# Side-chain replacements in a minibinder against a DnaD domain-containing protein

The target is a DnaD domain-containing protein from Bacillaceae, and the sequence used may represent a single domain of it.

Target sequence: MKFEELNPELVTLCQTADHFHMAETVIGGPLRGLDILSLKGIERKKNLPTDVTNLLIIYFFTEVKGTVYHRNALAKLYNHWVSNEVFTFSKAQEMVELDMQSQLGEIDHL

The site is largely helical and draws on two stretches of the target, Arg32 to Lys45 and His70 to Asn79, which mix nonpolar and basic residues. The binder has 65 residues.

Starting binder sequence: SNREEIEELLEEYIDANREIETPEELRRRFDYVVENFLEFVEFNDLEVSEEEARRMIAEALAALQ

Computed backbone of the complex, before any changes:
């Protein structure tokens, strides 16, 4: 997706939003059980800064909207960003402009 | 303990998967369910052997009505 096309209010929310609230805001409704489990794990791990994690959540749920996706896809994307040391919002901005399926495919090919 | 955390995670994982697939479908896809559960265990920084996971999942799926 293109970062500059995001709603500025949503981008500002990255700094402070609860991860479950961010996900619900992007989806426009309640979370699925598998995504709740992934978000609980993400919140427990705390391997990425809050703002980076929230941008990942925006990216993921925007890109999967209207598609069928793997049960563990959110968790896999999170681990991919940790492995790529996506520790700043600037780096996260670069990551969201990449193809998400290519990122998930790289994990699955190993 | 680690075992209690694994048991809680499995219960939640099975419950969440039932939103997508019936108990019968989950039983037919047993190997897939085991593989995906083990991935999720690792994600949560927990440990369980494949042998134990298979036993736990078989029991949980058999218990589904």
């Amino acid at each position: 997706m293109k970062f500059e096309e995001l709603n500025p209010e949503l981008v500002t929310l990255c700094q402070t939003a609860d991860h479950f609230h961010m996900a619900e805001t992007v989806i426009g409704g309640p979370l699925r059980g598998l995504d709740i489990l992934s978000l609980k794990g993400i919140e427990r791990k705390k391997n990425l800064p809050t703002d980076v994690t929230n941008l990942l959540i925006i990216y993921f749920f925007t890109e999967v909207k209207g598609t069928v996706y793997h049960r563990n896809a959110l968790a896999k994307l999170y681990n991919h960003w940790v492995s790529n040391e996506v520790f700043t919002f600037s780096k996260a901005q670069e990551m969201v402009e990449l193809d998400m399926q290519s990122q998930l495919g790289e994990i699955d090919h190993l | 303990s680690n075992r209690e955390e694994i048991e809680e995670l499995l219960e939640e994982y099975i419950d969440a998967n039932r939103e997508i697939e019936t108990p019968e479908e989950l039983r037919r896809r047993f190997d897939y369910v085991v593989e995906n559960f083990l991935e999720f265990v690792e994600f949560n920084d927990l440990e369980v052997s494949e042998e134990e996971a298979r036993r736990m999942i078989a029991e949980a799926l058999a218990a589904l009505q």

All complexes described here are computational models, and every outcome is predicted from them rather than measured. Each variant is made from the running best and compared with it, and its replacements are carried forward only where stated.

## Asparagine 17 to tyrosine

Asn17, in the binder's first helix, lies against target Arg71 and hydrogen-bonds to it. Its replacement with tyrosine is predicted to diminish binding. The ring still touches Arg71 but makes no hydrogen bond, suggesting that bulk is a poor substitute for the polar contact.

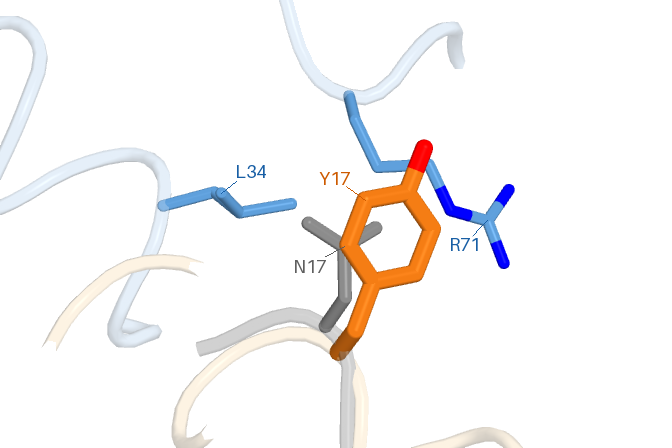
Asparagine 17 (gray) to tyrosine (orange), with target Leu34 and Arg71 in blue. Only one of the repeated predictions is pictured each time, with dashes for its possible hydrogen bonds; a bond that most other predictions lack is treated as absent in the text.

## Glutamate 12 to histidine and phenylalanine 43 to valine

Binder Glu12 touches target Leu37 and forms a salt bridge with Lys40. Phe43, in the binder's second helix, sits among target Gly41, Ile42, Lys45, Ala75, Tyr78 and Asn79. Together, the replacements are predicted to be severely damaging. The binder can no longer be placed reliably on the target. Loss of the enclosed ring is a plausible cause, although this variant cannot separate the two changes.

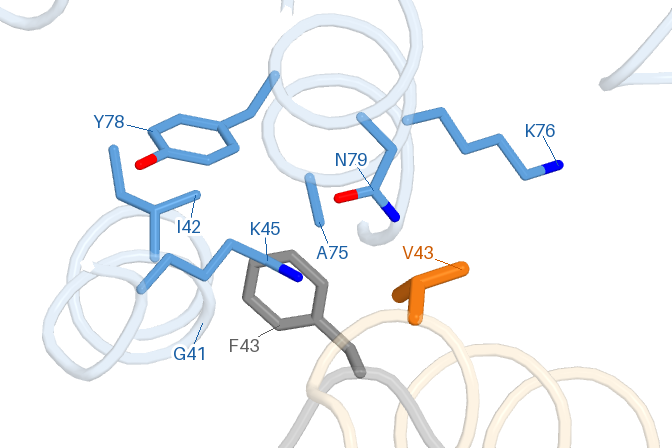
Phenylalanine 43 to valine, amid target residues including Ile42, Lys45, Ala75 and Tyr78.

## Glutamate 12 to tyrosine

Here binder Glu12 alone is replaced, at its contact with target Leu37 and Lys40. The change is predicted to be damaging. Tyrosine rests against both residues and hydrogen-bonds to Lys40, but the salt bridge is gone, as is another between binder Glu39 and target Lys76. A neutral hydrogen bond probably does not repay the lost charge pairing.

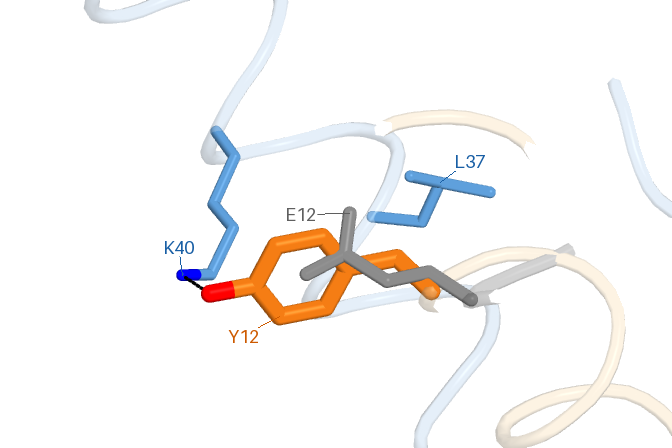
Glutamate 12 to tyrosine, beside target Leu37 and Lys40.

## Isoleucine 20 to glutamate

Ile20, at the end of the binder's first helix, only grazes target Leu34 and Arg71. Glutamate here is predicted to boost binding, and this variant becomes the running best. The new side chain lies along target Arg32 and forms a salt bridge with it, which likely explains the gain. Elsewhere, binder Leu9 meets target Leu37, while binder Asn36 loses its backbone hydrogen bond to target Asn72.

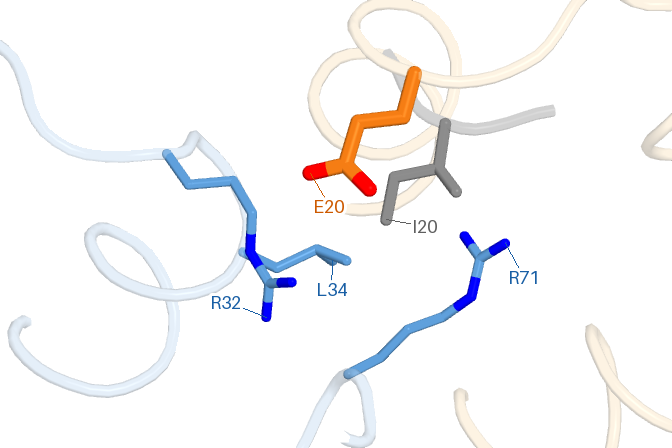
Isoleucine 20 to glutamate, with target Arg32, Leu34 and Arg71.

## Alanine 16 to serine

In the binder's first helix, Ala16 fits against target Gly33 and Leu34. Serine is predicted to diminish binding. It keeps both contacts and adds a hydrogen bond to the Gly33 backbone, so the contacts alone do not explain the result. Removing a hydroxyl from water may cost more than that bond returns.

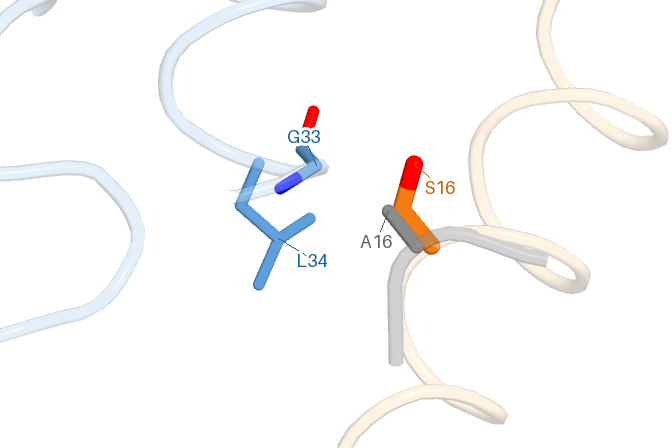
Alanine 16 to serine, next to target Gly33 and Leu34.

## Tyrosine 32 to aspartate

Tyr32 extends from the binder's second helix to lean on target Arg71. Aspartate is predicted to be tolerated, leaving the running best unchanged. It finds no lasting partner, and binder Leu9 leaves target Leu37. New contacts may compensate: binder Asn17, Arg29 and Asn36 engage target Leu34, Arg71 and Asn72, respectively.

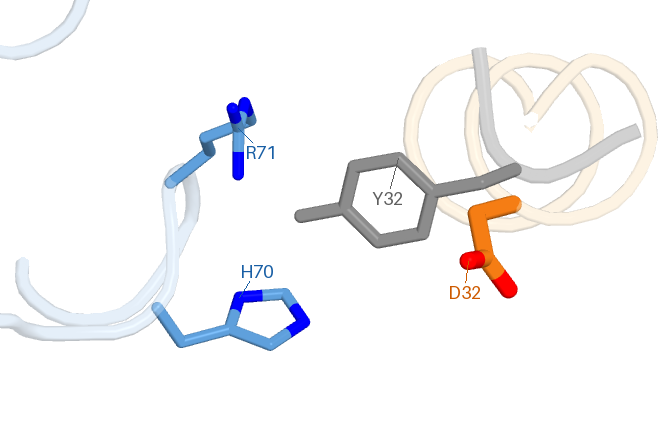
Tyrosine 32 to aspartate, near target His70 and Arg71.

## Tyrosine 13 to glutamine and glutamate 21 to tryptophan

Binder Tyr13 covers target Leu34 and Leu37, while Glu21, in the loop after the first helix, forms a salt bridge with target Arg71. This pair of replacements is predicted to diminish binding sharply. Glutamine scarcely reaches the leucines, tryptophan touches Arg71 without pairing its charge, and binder Leu9 loses target Leu37. The lost nonpolar cover, the lost salt bridge or both could be responsible.

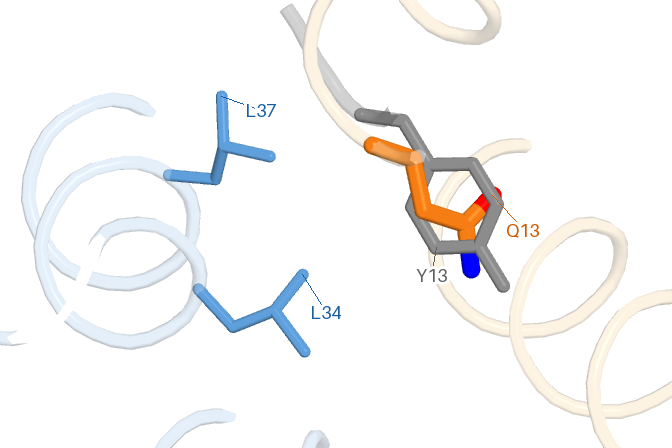
Tyrosine 13 to glutamine, with target Leu34 and Leu37.

## Glutamate 19 to glutamine

Binder Glu19 accepts a hydrogen bond from the backbone of target Gly33. With glutamine, predicted binding is essentially unchanged. The amide only brushes Gly33, which suggests that the original bond contributes little.

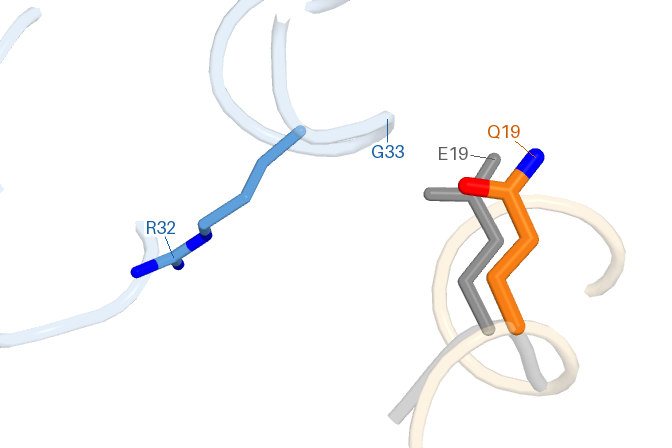
Glutamate 19 to glutamine, beside target Arg32 and Gly33.

## Asparagine 17 to aspartate

In the running best, binder Asn17 hydrogen-bonds to target Arg71. Aspartate, similar in shape but charged, is predicted to be damaging. It forms a salt bridge with target Arg32 instead and touches Leu34, while binder Tyr13 and Asn36 gain hydrogen bonds to target Asn72. However, binder Leu9 parts from target Leu37, Glu12 loses its salt bridge and Glu19 its hydrogen bond. As with tyrosine, losing the Arg71 bond may matter, here alongside wider losses along the helix.

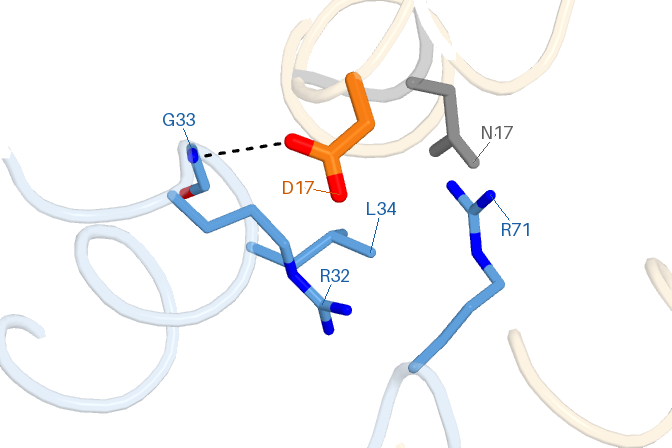
Asparagine 17 to aspartate, with target Arg32, Gly33, Leu34 and Arg71.

## Tyrosine 32 to alanine

This replacement removes the binder ring that rests on target Arg71. The effect is predicted to be neutral. Alanine has no persistent target contact and binder Leu9 loses its own, while binder Arg29 and Asn36 again engage target Arg71 and Asn72. Taken with the aspartate variant, this suggests that the ring is dispensable.

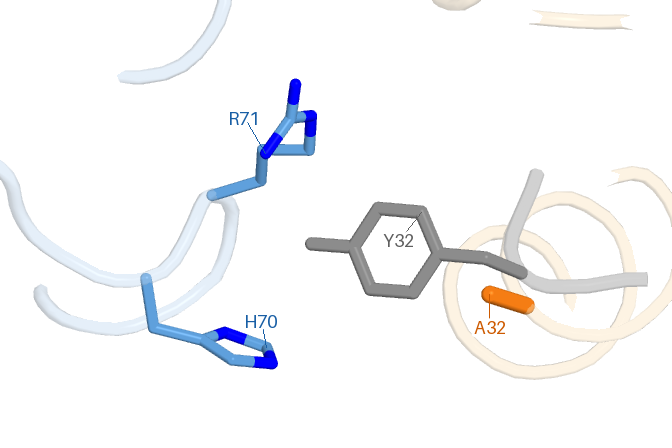
Tyrosine 32 to alanine, near target His70 and Arg71.

## Glutamate 39 to asparagine and phenylalanine 43 to glutamine

Binder Glu39 hydrogen-bonds to target Asn72, and one turn along, Phe43 occupies the pocket that includes target Ile42, Ala75 and Tyr78. The combination is predicted to be highly damaging. No dependable bound arrangement emerges, so new contacts cannot be assigned. A polar amide probably suits the pocket poorly, but the change at position 39 may also contribute.

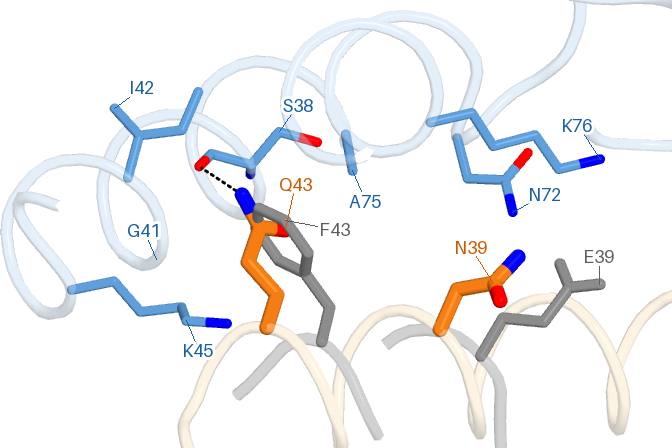
Phenylalanine 43 to glutamine and glutamate 39 to asparagine, with target residues including Ile42, Lys45, Asn72 and Lys76.

## Leucine 9 to valine

Leu9, in the binder's first helix, makes a nonpolar contact with target Leu37. Valine is predicted to diminish binding. It keeps no regular contact with the target, probably because it is too short, and its lower preference for helices may add to the cost.

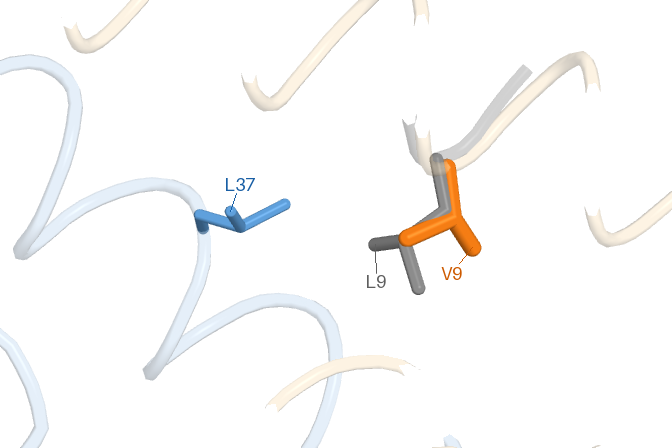
Leucine 9 to valine, opposite target Leu37.

## Valine 33 to leucine and glutamate 39 to phenylalanine

Both positions lie in the binder's second helix, where Val33 has no stable target contact and Glu39 hydrogen-bonds to target Asn72. The variant is predicted to be advantageous, and both replacements enter the running best. Phe39 spreads over target Asn72, Ala75 and Lys76, and binder Asn36 gains a hydrogen bond to Asn72. Leu33 remains out of contact. The broader packing could help, as could an effect of leucine within the binder, but neither is isolated.

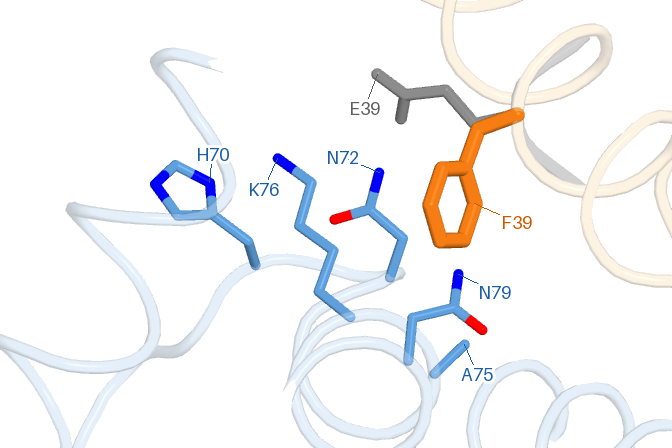
Glutamate 39 to phenylalanine, with target His70, Asn72, Ala75, Lys76 and Asn79.

## Phenylalanine 43 to isoleucine

Binder Phe43 spans both stretches of the site, and its backbone hydrogen-bonds to target Lys45. Isoleucine is predicted to diminish binding greatly. It touches only target Lys45 and Ala75, giving up Gly41, Ile42, Tyr78, Asn79 and the hydrogen bond. Binder Phe40 gains target Leu34, while binder Leu9 loses Leu37. This single replacement suggests that hydrophobicity is insufficient and that the pocket needs the ring's size and shape.

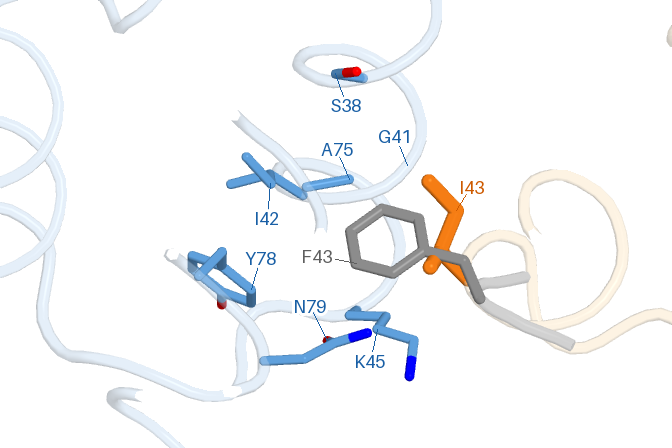
Phenylalanine 43 to isoleucine, among target residues including Gly41, Ile42, Lys45, Ala75 and Tyr78.

## Glutamate 20 to alanine

Binder Glu20 holds a salt bridge with target Arg32. Trimming it to alanine is predicted to be damaging. The methyl group finds no consistent partner, supporting the inference that the earlier gain came from the acid rather than simply from removing isoleucine.

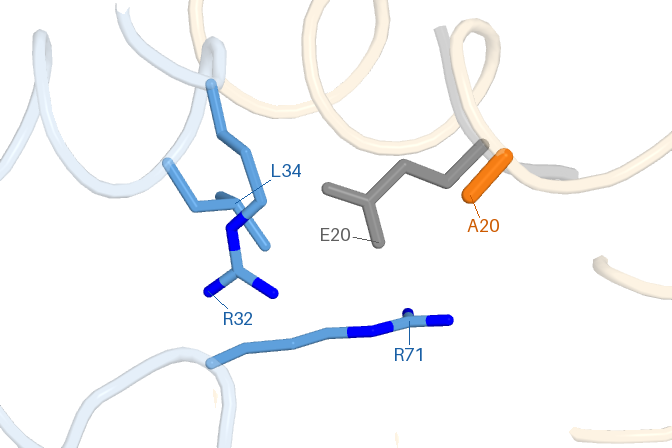
Glutamate 20 to alanine, with target Arg32, Leu34 and Arg71.

## Glutamate 20 to lysine

This replacement reverses the binder charge paired with target Arg32. It is predicted to be severely damaging. Like alanine, lysine makes no sustained contact, so its larger penalty plausibly reflects repulsion from target Arg32 and nearby Arg71.

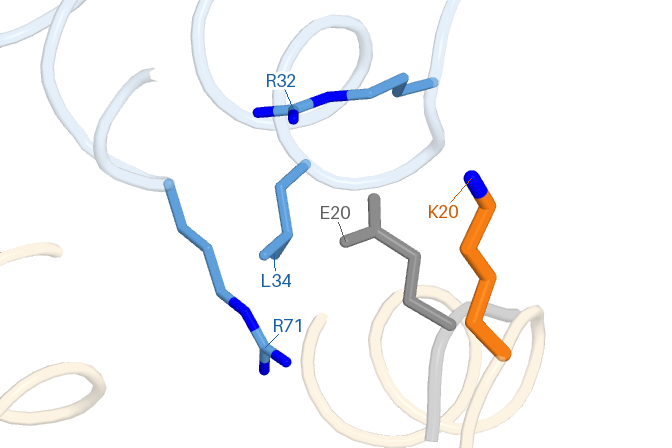
Glutamate 20 to lysine, near target Arg32, Leu34 and Arg71.

## Asparagine 44 to tyrosine

Asn44 ends the binder's second helix and makes only glancing contact with target Gly41 and Arg44. Tyrosine is predicted to boost binding and joins the running best. It lies across target Lys40, Gly41 and Arg44 and hydrogen-bonds to the backbone of Leu37 and Gly41, while its own backbone bonds to Arg44. Glycine leaves room on the target helix, which a flat ring with a polar tip appears well suited to fill.

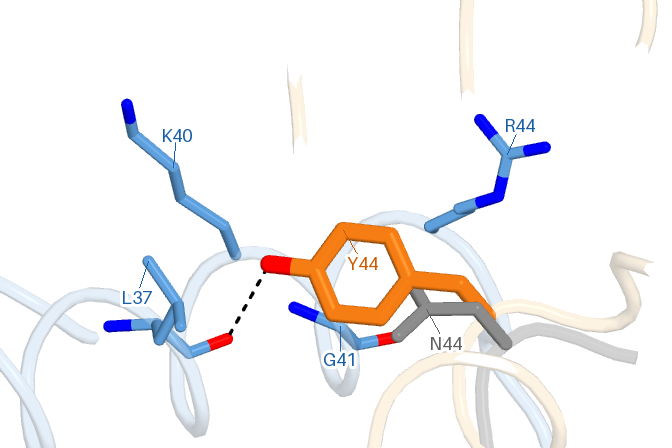
Asparagine 44 to tyrosine, with target Leu37, Lys40, Gly41 and Arg44.

## Glutamate 11 to aspartate and phenylalanine 39 to glutamate

Binder Glu11 has no regular target partner, whereas Phe39 covers target Asn72, Ala75 and Lys76. The two replacements are predicted to be tolerated, without displacing the running best. Asp11 stays out of contact, Glu39 recovers its hydrogen bond to Asn72, and binder Leu9 leaves target Leu37. Phe39 thus seems unnecessary in this setting, which cautions against crediting it alone for the earlier gain.

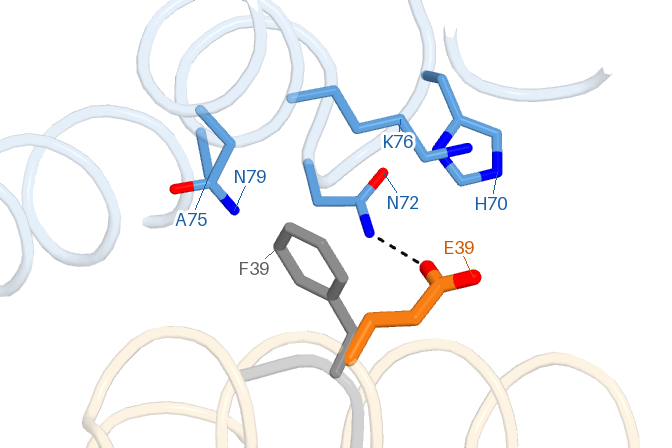
Phenylalanine 39 to glutamate, with target His70, Asn72, Ala75, Lys76 and Asn79.

## Valine 48 to alanine

Val48 lies in a binder loop and has no lasting contact with the target. Alanine is predicted to leave binding much as it is. It also makes no contact, consistent with a position outside the interface.

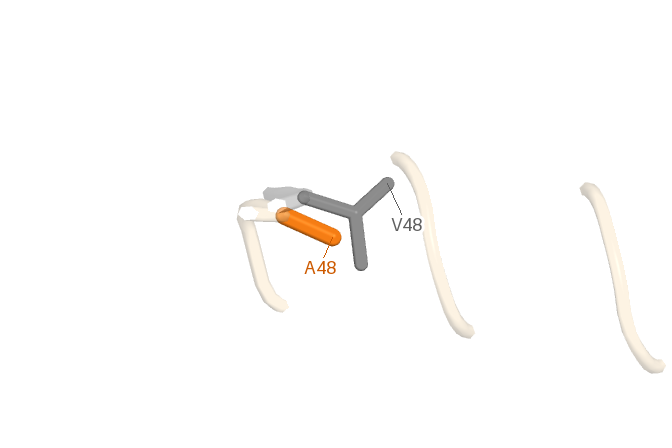
Valine 48 to alanine, with no target residue near enough to be drawn.

## The resulting design

The best design overall carries isoleucine 20 to glutamate, valine 33 to leucine, glutamate 39 to phenylalanine and asparagine 44 to tyrosine. It is predicted to bind far better than the starting design, and its interface is modeled with confidence.

Final binder sequence: SNREEIEELLEEYIDANREEETPEELRRRFDYLVENFLFFVEFYDLEVSEEEARRMIAEALAALQ

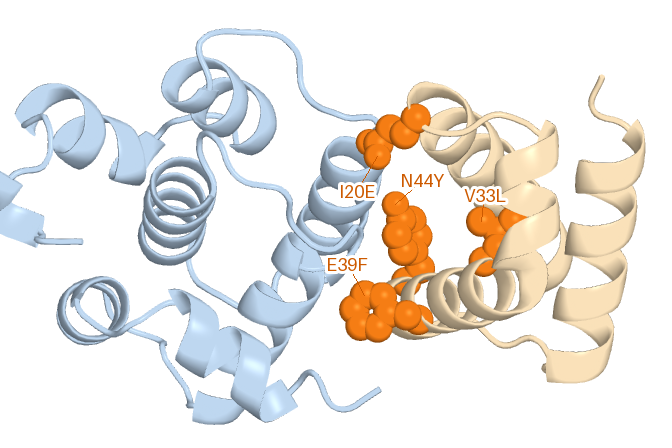
The whole final complex, with the target pale blue, the binder pale orange and side chains that differ from the start as orange spheres.

## What the predictions favor

On the binder's second helix, the predictions favor phenylalanine at 43, filling the pocket around target Ile42, Ala75 and Tyr78, and tyrosine at 44, lying over target Gly41. On the first helix, they favor nonpolar cover for target Gly33, Leu34 and Leu37: leucine at 9, alanine at 16 and probably tyrosine at 13, whose role is not isolated.

Around this core, they favor polar partners for the target's basic residues: glutamate at 20 for Arg32, glutamate at 12 for Lys40, and neutral asparagine at 17, perhaps with glutamate at 21, for Arg71. Binder positions 11, 19, 32 and 48 accept the replacements tried, and 39 appears to accept either phenylalanine or glutamate.

The changes to avoid most are a smaller, nonaromatic residue at 43 and a positive charge at 20. Shortening Leu9 or placing tyrosine at 12 or 17 is also disfavored. Serine at 16 and aspartate at 17 add a broader caution: a replacement can create a hydrogen bond or salt bridge and still diminish predicted binding.